User: The target is bacterial inosine-5'-monophosphate dehydrogenase.

Target sequence: MLVKDIMVYNVITIPSDTYVLDAERIMEFHRIGRLPVIDKGKLVGLVTKDDLLKASPSSTTPYNQRQLFYLMSKLTVKEIMKTNVVTVTPDTTIEKAVALAQKNRVGCLPVVDDGRVLGIITTNDVFYKILNPLLGIGEAGKRIIIYGAGAREESQKVMEQVIKSGLKVKTCWTPPDPHKNDLVLHFDTDDVTALTAELKALGYEVAIREHTA

Starting minibinder: SKKEKDKEHALEMLDLLLINLFGKGSDEYLKNKKELSKEIRDTFGSKDFQGFVILRFKDKKGNTKWLAMFF

Predicted structure:
């Protein structure tokens, strides 16, 4: 899976001369926490909601409320934006993109080609697009666990029965230690009764793995 | 080695999942097998293998896409 398979296209961006107050309004209107900054079609920076909050003067400054509002009204995103922006390409693997985000302690990465922003990928988007299907959150169908079937020969025998059954697998995974010898399968169908009966007849312990609230 | 056996296991499970979805020898089976097998071989072997995840999803255009992860 590549960044282009998960990234958000149609990214909302702003020019660097955008006033901080206008950037805040854009973030609020679209319910987003970050904006890539684009000048002359090229990525020049990134501003986050936290960056906007940190730019606000404290109430203990020597200025009165009207003076503080005037100063904020003239502040542009160019003055507060991050210019050393960590980016990826559409052909970057998801594993590499997540590792890069973790290494640099960022929650999002602009997706670029020749300095042009094509999209954005966030760690939350990776979380929902990977973890939710893995755990079956919000997914239809049935999920089963076959105890001891995670070993190479046993997983082959189980999958031969699955192919014979005609049921379509959506997710196949091995739990981490200590349960790595078990096999979890998620099917598109609600009826796994015939398959589970065949697996039990072959000597496997099979259980329905609940995945819906 | 254990790493080589675990890589072979992941590749065999991928093959069986592609047969399950597309039928053995179909154009979609052959295309996905070539692309994903290359990705598995290119990624596998840098760390100790604990398990795998292979999952199927549909993109916004309705195309079948795959995630394969190794941990």
């Amino acid at each position: 899976m590549l960044v282009k398979d998960i990234m958000v296209y149609n990214v909302i961006t702003i020019p660097s001369d955008t006033y901080v107050l206008d950037a805040e309004r854009i973030m609020e209107f679209h319910r987003i926490g970050r904006l890539p900054v684009i000048d002359k079609g090229k990525l020049v920076g990134l501003v986050t909601k936290d960056d906007l909050l940190k730019a606000s003067p404290s109430s203990t400054t020597p200025y009165n409320q009207r003076q503080l509002f005037y100063l904020m009204s003239k502040l542009t995103v160019k003055e507060i934006m991050k210019t050393n922006v960590v980016t990826v390409t559409p052909d970057t693997t998801i594993e590499k993109a997540v590792a890069l985000a973790q290494k640099n302690r960022v929650g999002c990465l602009p997706v670029v080609d020749d300095g042009r922003v094509l999209g954005i990928i966030t760690t939350n988007d990776v979380f929902y697009k990977i973890l939710n299907p893995l755990l079956g959150i919000g997914e239809a169908g049935k999920r089963i666990i076959i105890y001891g079937a995670g070993a190479r020969e046993e997983s082959q025998k189980v999958m031969e029965q699955v192919i014979k059954s005609g049921l379509k697998v959506k997710t196949c995974w091995t739990p981490p230690d200590p349960h790595k010898n078990d096999l979890v399968l998620h099917f598109d169908t609600d009826d796994v009764t015939a398959l589970t009966a065949e697996l039990k007849a072959l000597g496997y312990e099979v259980a329905i793995r609940e995945h819906t609230a | 080695s254990k790493k080589e056996k675990d890589k072979e296991h992941a590749l065999e499970m991928l093959d069986l999942l592609l047969i399950n979805l597309f039928g053995k020898g179909s154009d979609e089976y052959l295309k996905n097998k070539k692309e994903l097998s290359k990705e598995i071989r290119d990624t596998f072997g840098s760390k100790d293998f604990q398990g795998f995840v292979i999952l199927r999803f549909k993109d916004k255009k309705g195309n079948t896409k795959w995630l394969a992860m190794f941990f």

All structures and binding outcomes here are computed predictions, not measurements.

The first variant changes binder Ile54 to Val and Leu55 to Asp. In strand 1, Ile54 pairs backbones with target Cys172, and Leu55 rests against target Thr171. Is the pair harmful or helpful?

Advisor: Neither, apparently: predicted binding is similar, so the starting design remains the running best. Val54 keeps the backbone pairing. Asp55 touches target Leu134, hydrogen-bonds to Thr171 and forms a salt bridge with Lys170, perhaps only repaying the cost of partly burying a charge.

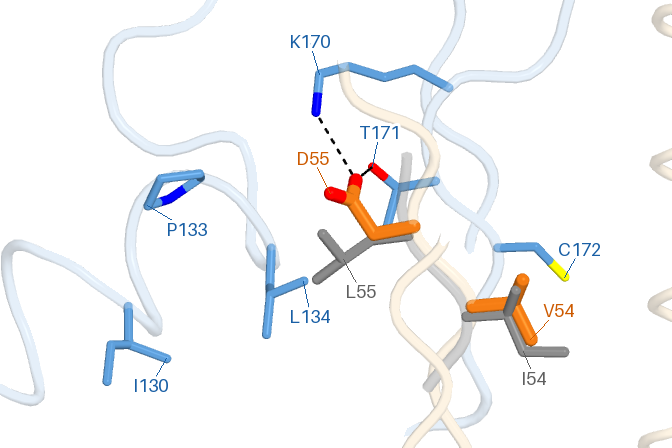
Binder Leu55 to Asp and Ile54 to Val, with old side chains gray, new ones orange, and target residues including Lys170, Thr171 and Cys172 blue. Throughout, dashed lines are the polar contacts of just the one model drawn; the text follows the consensus of the predictions, so the two can differ.

User: Binder loop residue Gln50 grazes target Asp177 and Lys180. Should I prioritize Gln50 to Val when choosing which binders to make?

Advisor: No particular reason; predicted binding is essentially unchanged. Val50 finds no lasting contact, and the glutamine probably contributes little here.

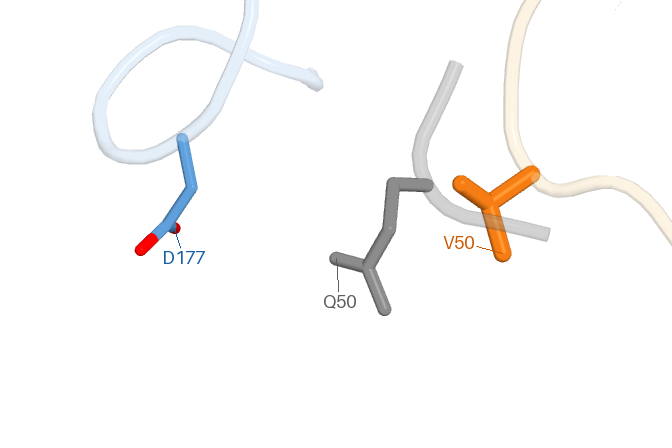
Binder Gln50 to Val, with target Asp177.

User: Leu16, in binder helix 1, lies against target Gln156, Met159 and Ile163. How's binding affected by Leu16 to Asn?

Advisor: It isn't, really, in the prediction. Asn16 still meets Met159 and Ile163, and its hydrogen bond to Gln156 may offset the loss of nonpolar surface.

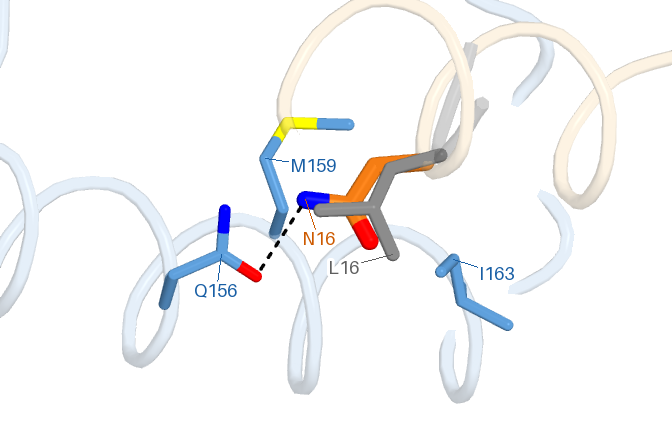
Binder Leu16 to Asn, with target Gln156, Met159 and Ile163.

User: Val53, in binder strand 1, contacts target Leu134 and Trp173. Does Val53 to Leu strengthen binding?

Advisor: No, modelled binding stays about the same. Leucine touches the same two residues, so its extra carbon seems to add little.

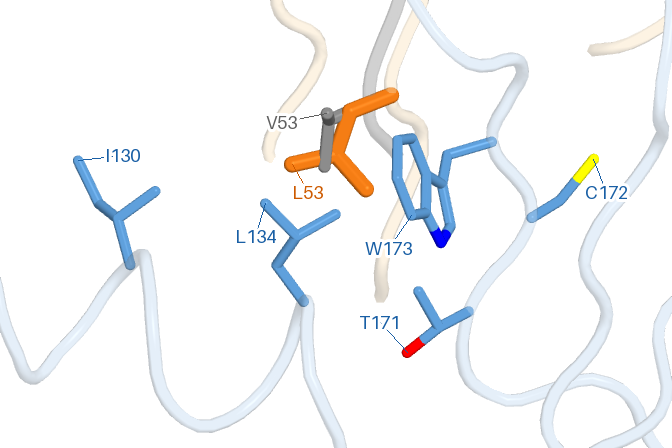
Binder Val53 to Leu, with target residues including Leu134 and Trp173.

User: How would you describe the impact of binder Leu55 to Phe, at the strand 1 position touching target Thr171?

Advisor: Negligible, most likely, for predicted binding, so the starting design still stands. The ring also reaches target Ile130 and Pro133, but binder Phe57 loses target Met1, possibly an even trade.

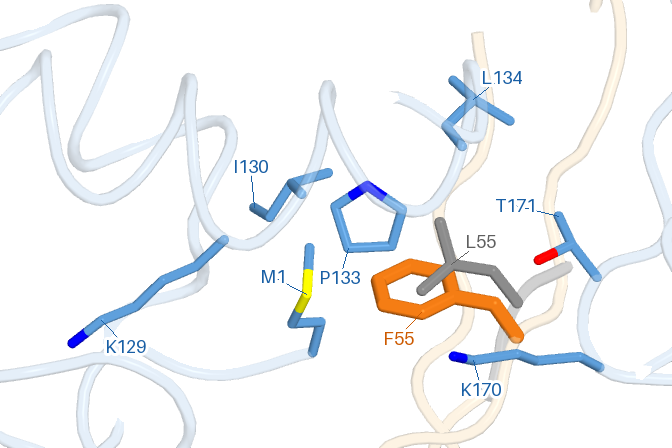
Binder Leu55 to Phe, with target residues including Ile130, Pro133 and Thr171.

User: His9, in binder helix 1, leans on target Arg152 and hydrogen-bonds to Ser155. Is His9 to Trp harmful or helpful?

Advisor: Helpful, apparently: predicted binding improves, and this becomes the running best. Trp9 keeps both interactions and adds target Gly150, Ala151 and Thr174. The larger indole probably fills this site better while still offering a hydrogen-bonding NH.

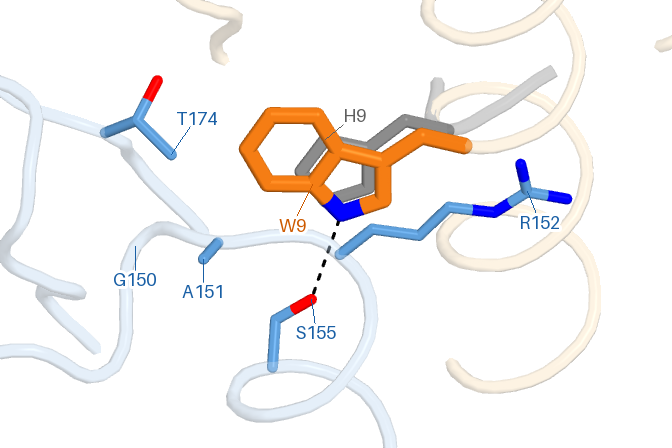
Binder His9 to Trp, with target Gly150, Ala151, Arg152, Ser155 and Thr174.

User: Binder Leu21, in helix 1, skims target Lys168, while binder Phe70, in strand 2, has no consistent target contact. Should I prioritize Leu21 to Thr with Phe70 to His?

Advisor: Yes, prioritize the pair; computed binding rises, and both join Trp9 in the running best. Thr21 only brushes target Lys168 and Val169, and His70 has no stable partner on the target. The contacts don't explain the gain, and neither substitution can be credited alone.

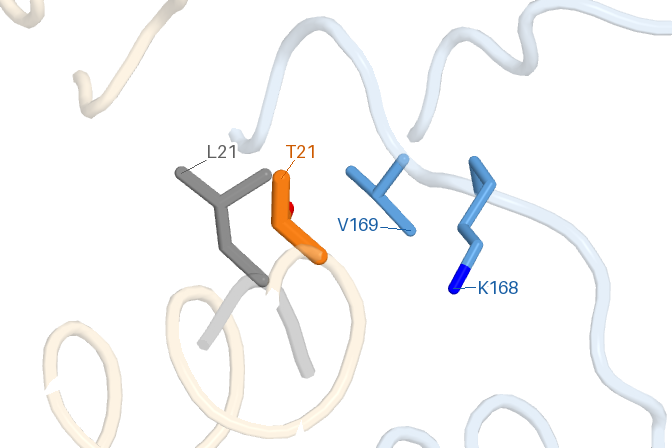
Binder Leu21 to Thr, with target Lys168 and Val169.

User: In binder helix 1, Trp9 occupies that site by target Arg152, and Leu17 touches target Met159, Val169 and Cys172. How's binding affected by Trp9 to His with Leu17 to Phe?

Advisor: Negatively, by prediction, so neither is kept. His9 gives up target Gly150, Ala151 and Thr174, while Phe17 leaves Met159 and lies along Val169 through Cys172. Losing the indole plausibly hurts, given its earlier benefit, but the phenylalanine's share is unknown.

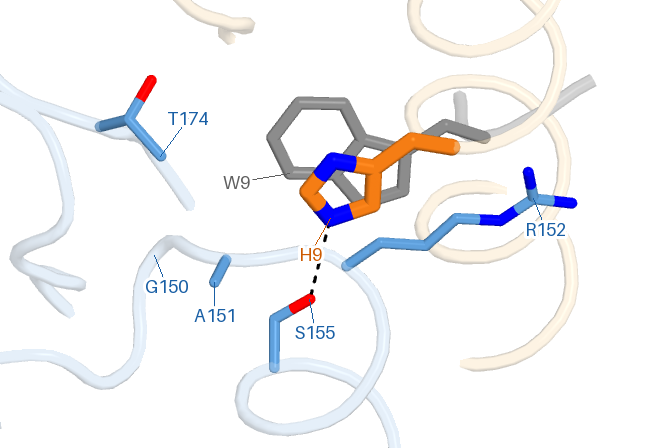
Binder Trp9 to His, with target Gly150, Ala151, Arg152, Ser155 and Thr174.

User: Glu12, in binder helix 1, forms a salt bridge with target Arg152 and hydrogen-bonds to Gln156. Arg56, in binder strand 1, bonds to the backbones of target Val169 and Lys170 and pairs its charge with Asp188. Does Glu12 to Tyr with Arg56 to Leu strengthen binding?

Advisor: No, predicted binding gets far weaker, and the running best stands. Tyr12 touches target Gln156 and hydrogen-bonds to Glu160, while Leu56 retains only target Lys170. Both original salt bridges disappear, and binder Trp9 loses part of its site. These losses may add up, despite a new bridge from binder Asp6 to target Arg152, but the substitutions' effects can't be separated.

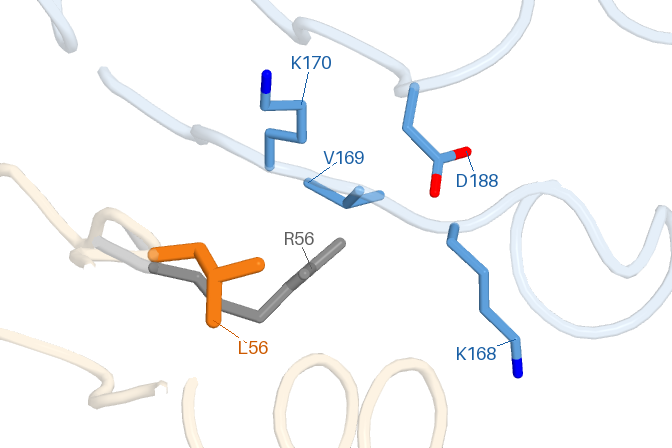
Binder Arg56 to Leu, with target Lys168, Val169, Lys170 and Asp188.

User: Trp66, in binder strand 2, makes no sustained contact with the target. How would you describe the impact of Trp66 to Thr?

Advisor: Positive, most likely: modelled binding improves, and Thr66 enters the running best. The binder repositions, with Thr66 pairing backbones with target Lys170 and Cys172. Strand 2 thus takes over the target edge previously held by strand 1, whose Phe52 and Ile54 now meet target Glu95 and Met1, respectively. Threonine suits β-strands, and removing the bulky ring may permit this arrangement.

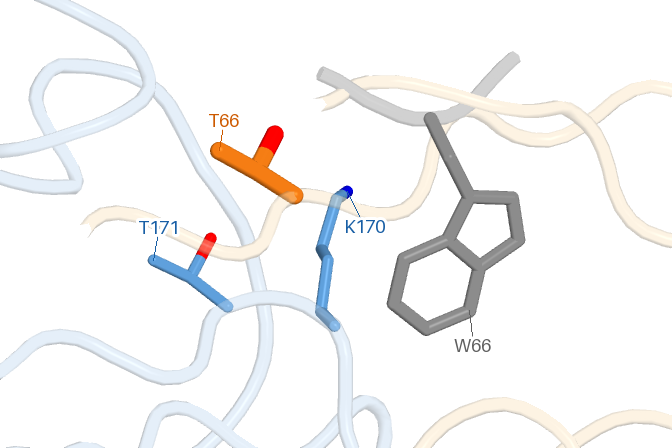
Binder Trp66 to Thr, with the old binder overlaid on the new pose beside target Lys170 and Thr171.

User: Leu67, in binder strand 2, now sits against target Cys172. Is Leu67 to Arg harmful or helpful?

Advisor: Harmful, apparently: predicted binding drops sharply, so leucine stays. Arg67 touches target Thr171 and bonds to the Val169 backbone, which binder Lys65 releases. Binder Trp9 also loses target Gly150 and Ala151. A long, charged side chain probably fits this nonpolar spot poorly and disturbs the surrounding interface.

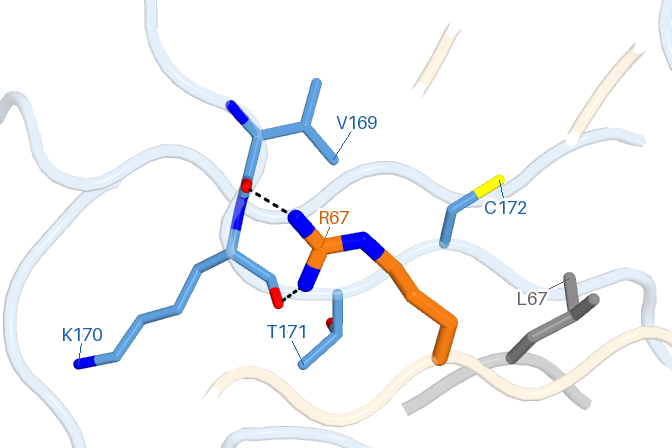
Binder Leu67 to Arg, with target Val169, Lys170, Thr171 and Cys172.

User: Binder Glu12 still has its salt bridge to target Arg152 and hydrogen bond to Gln156. Should I prioritize Glu12 to Met?

Advisor: No particular reason; expected binding is about the same. Met12 lies against both residues, so nonpolar contact may replace the polar bonds. This salt bridge looks dispensable in the present pose.

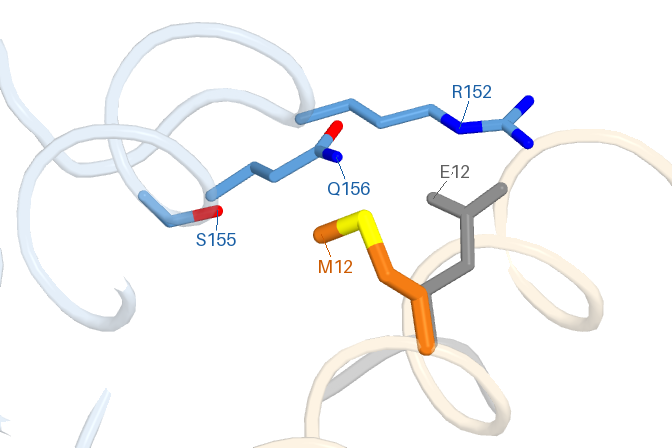
Binder Glu12 to Met, with target Arg152, Ser155 and Gln156.

User: Thr64, in binder strand 2, only just reaches target Lys170. How's binding affected by Thr64 to Trp?

Advisor: It isn't, really, as modelled. Trp64 also merely grazes Lys170, suggesting there is nothing here for a large ring to fill.

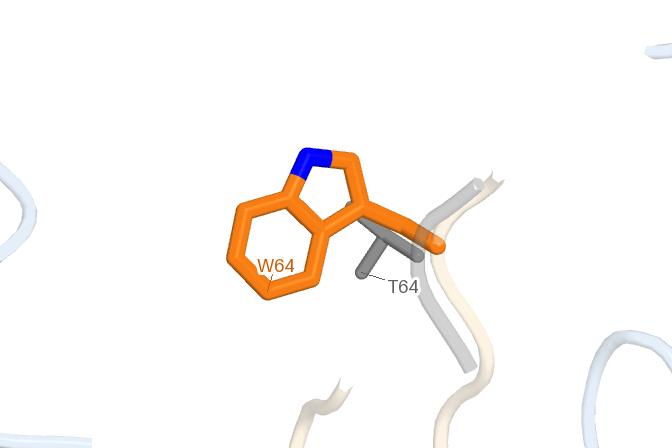
Binder Thr64 to Trp, with no target residue near enough to draw.

User: Glu8, in binder helix 1, now has only glancing contact with target Arg152. Does Glu8 to Asp strengthen binding?

Advisor: No, computed binding stays about the same, and the running best is unchanged. Asp8 keeps the charge and the marginal contact, so shortening it probably matters little.

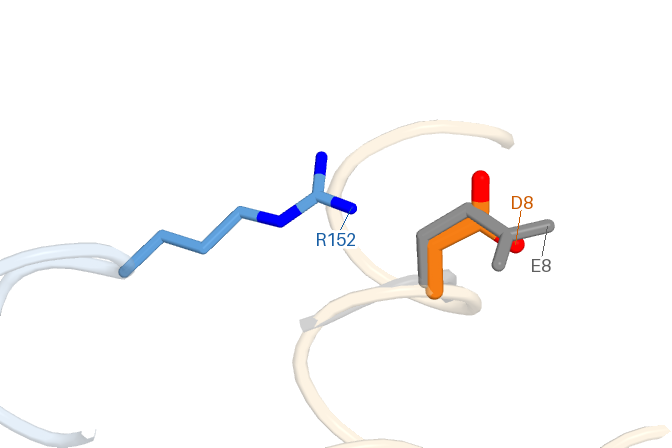
Binder Glu8 to Asp, with target Arg152.

User: His70, in binder strand 2, now bonds through its backbone to target Thr174 and rests on Pro176. How would you describe the impact of His70 to Phe?

Advisor: Strongly negative, most likely, for predicted binding, so histidine stays. Phe70 has no lasting target contact, and the binder shifts again, returning its Phe52 to target Thr174. Phenylalanine could make the same backbone bonds, so the more polar histidine may matter by favoring the strand 2 pose when Thr66 is present.

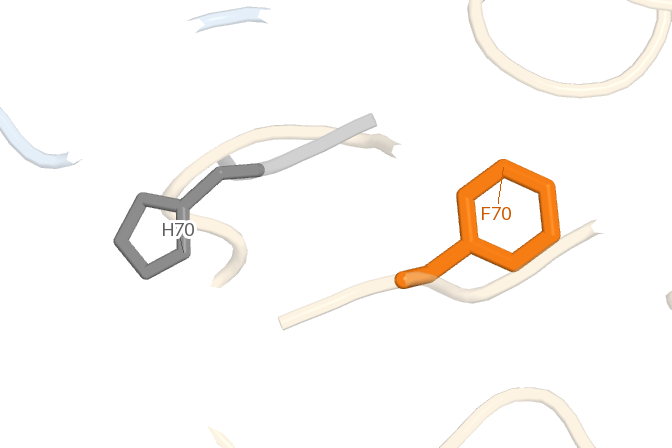
Binder His70 to Phe, with the old binder overlaid on the new pose and no target residue near enough to draw.

User: Which design is best overall, and what does this target want from a binder?

Advisor: The best carries His9 to Trp, Leu21 to Thr, Trp66 to Thr and Phe70 to His. It is predicted to bind far better than the start, with a confidently modelled interface.

Its sequence: SKKEKDKEWALEMLDLLLINTFGKGSDEYLKNKKELSKEIRDTFGSKDFQGFVILRFKDKKGNTKTLAMHF

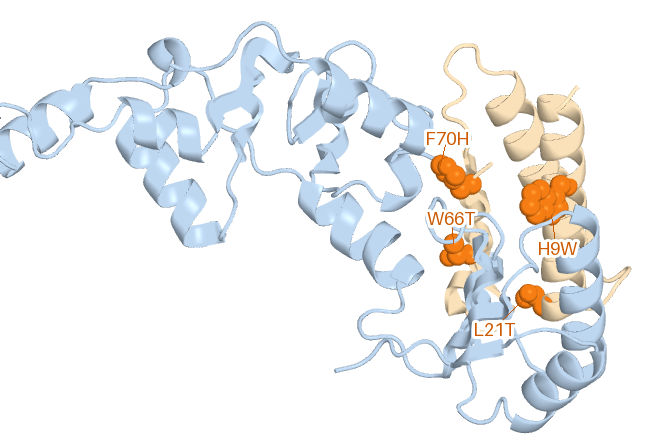
The final complex, with the target pale blue, the binder pale orange and side chains differing from the start as orange spheres.

The predictions favor a binder strand paired along target Lys170 to Thr174, here through the backbones of binder Thr66, Ala68 and His70. On that strand they prefer a small, strand-forming residue at 66, nonpolar leucine at 67 and histidine at 70.

They also favor a helix with a large, hydrogen-bonding aromatic at binder position 9, beside target Gly150, Arg152 and Ser155. Binder Met13, Leu16 and Ile19 cover the nonpolar patch at target Met159 and Ile163, while binder Asn20 bonds to the target backbone. Binder position 12 tolerates methionine, and 16 tolerates asparagine, at least in the starting pose.

The predictions argue against binder Arg67, Phe70 alongside Thr66, and the pairs His9 with Phe17 and Tyr12 with Leu56. The substitutions tried at fringe positions 8, 50 and 64 offer no expected gain.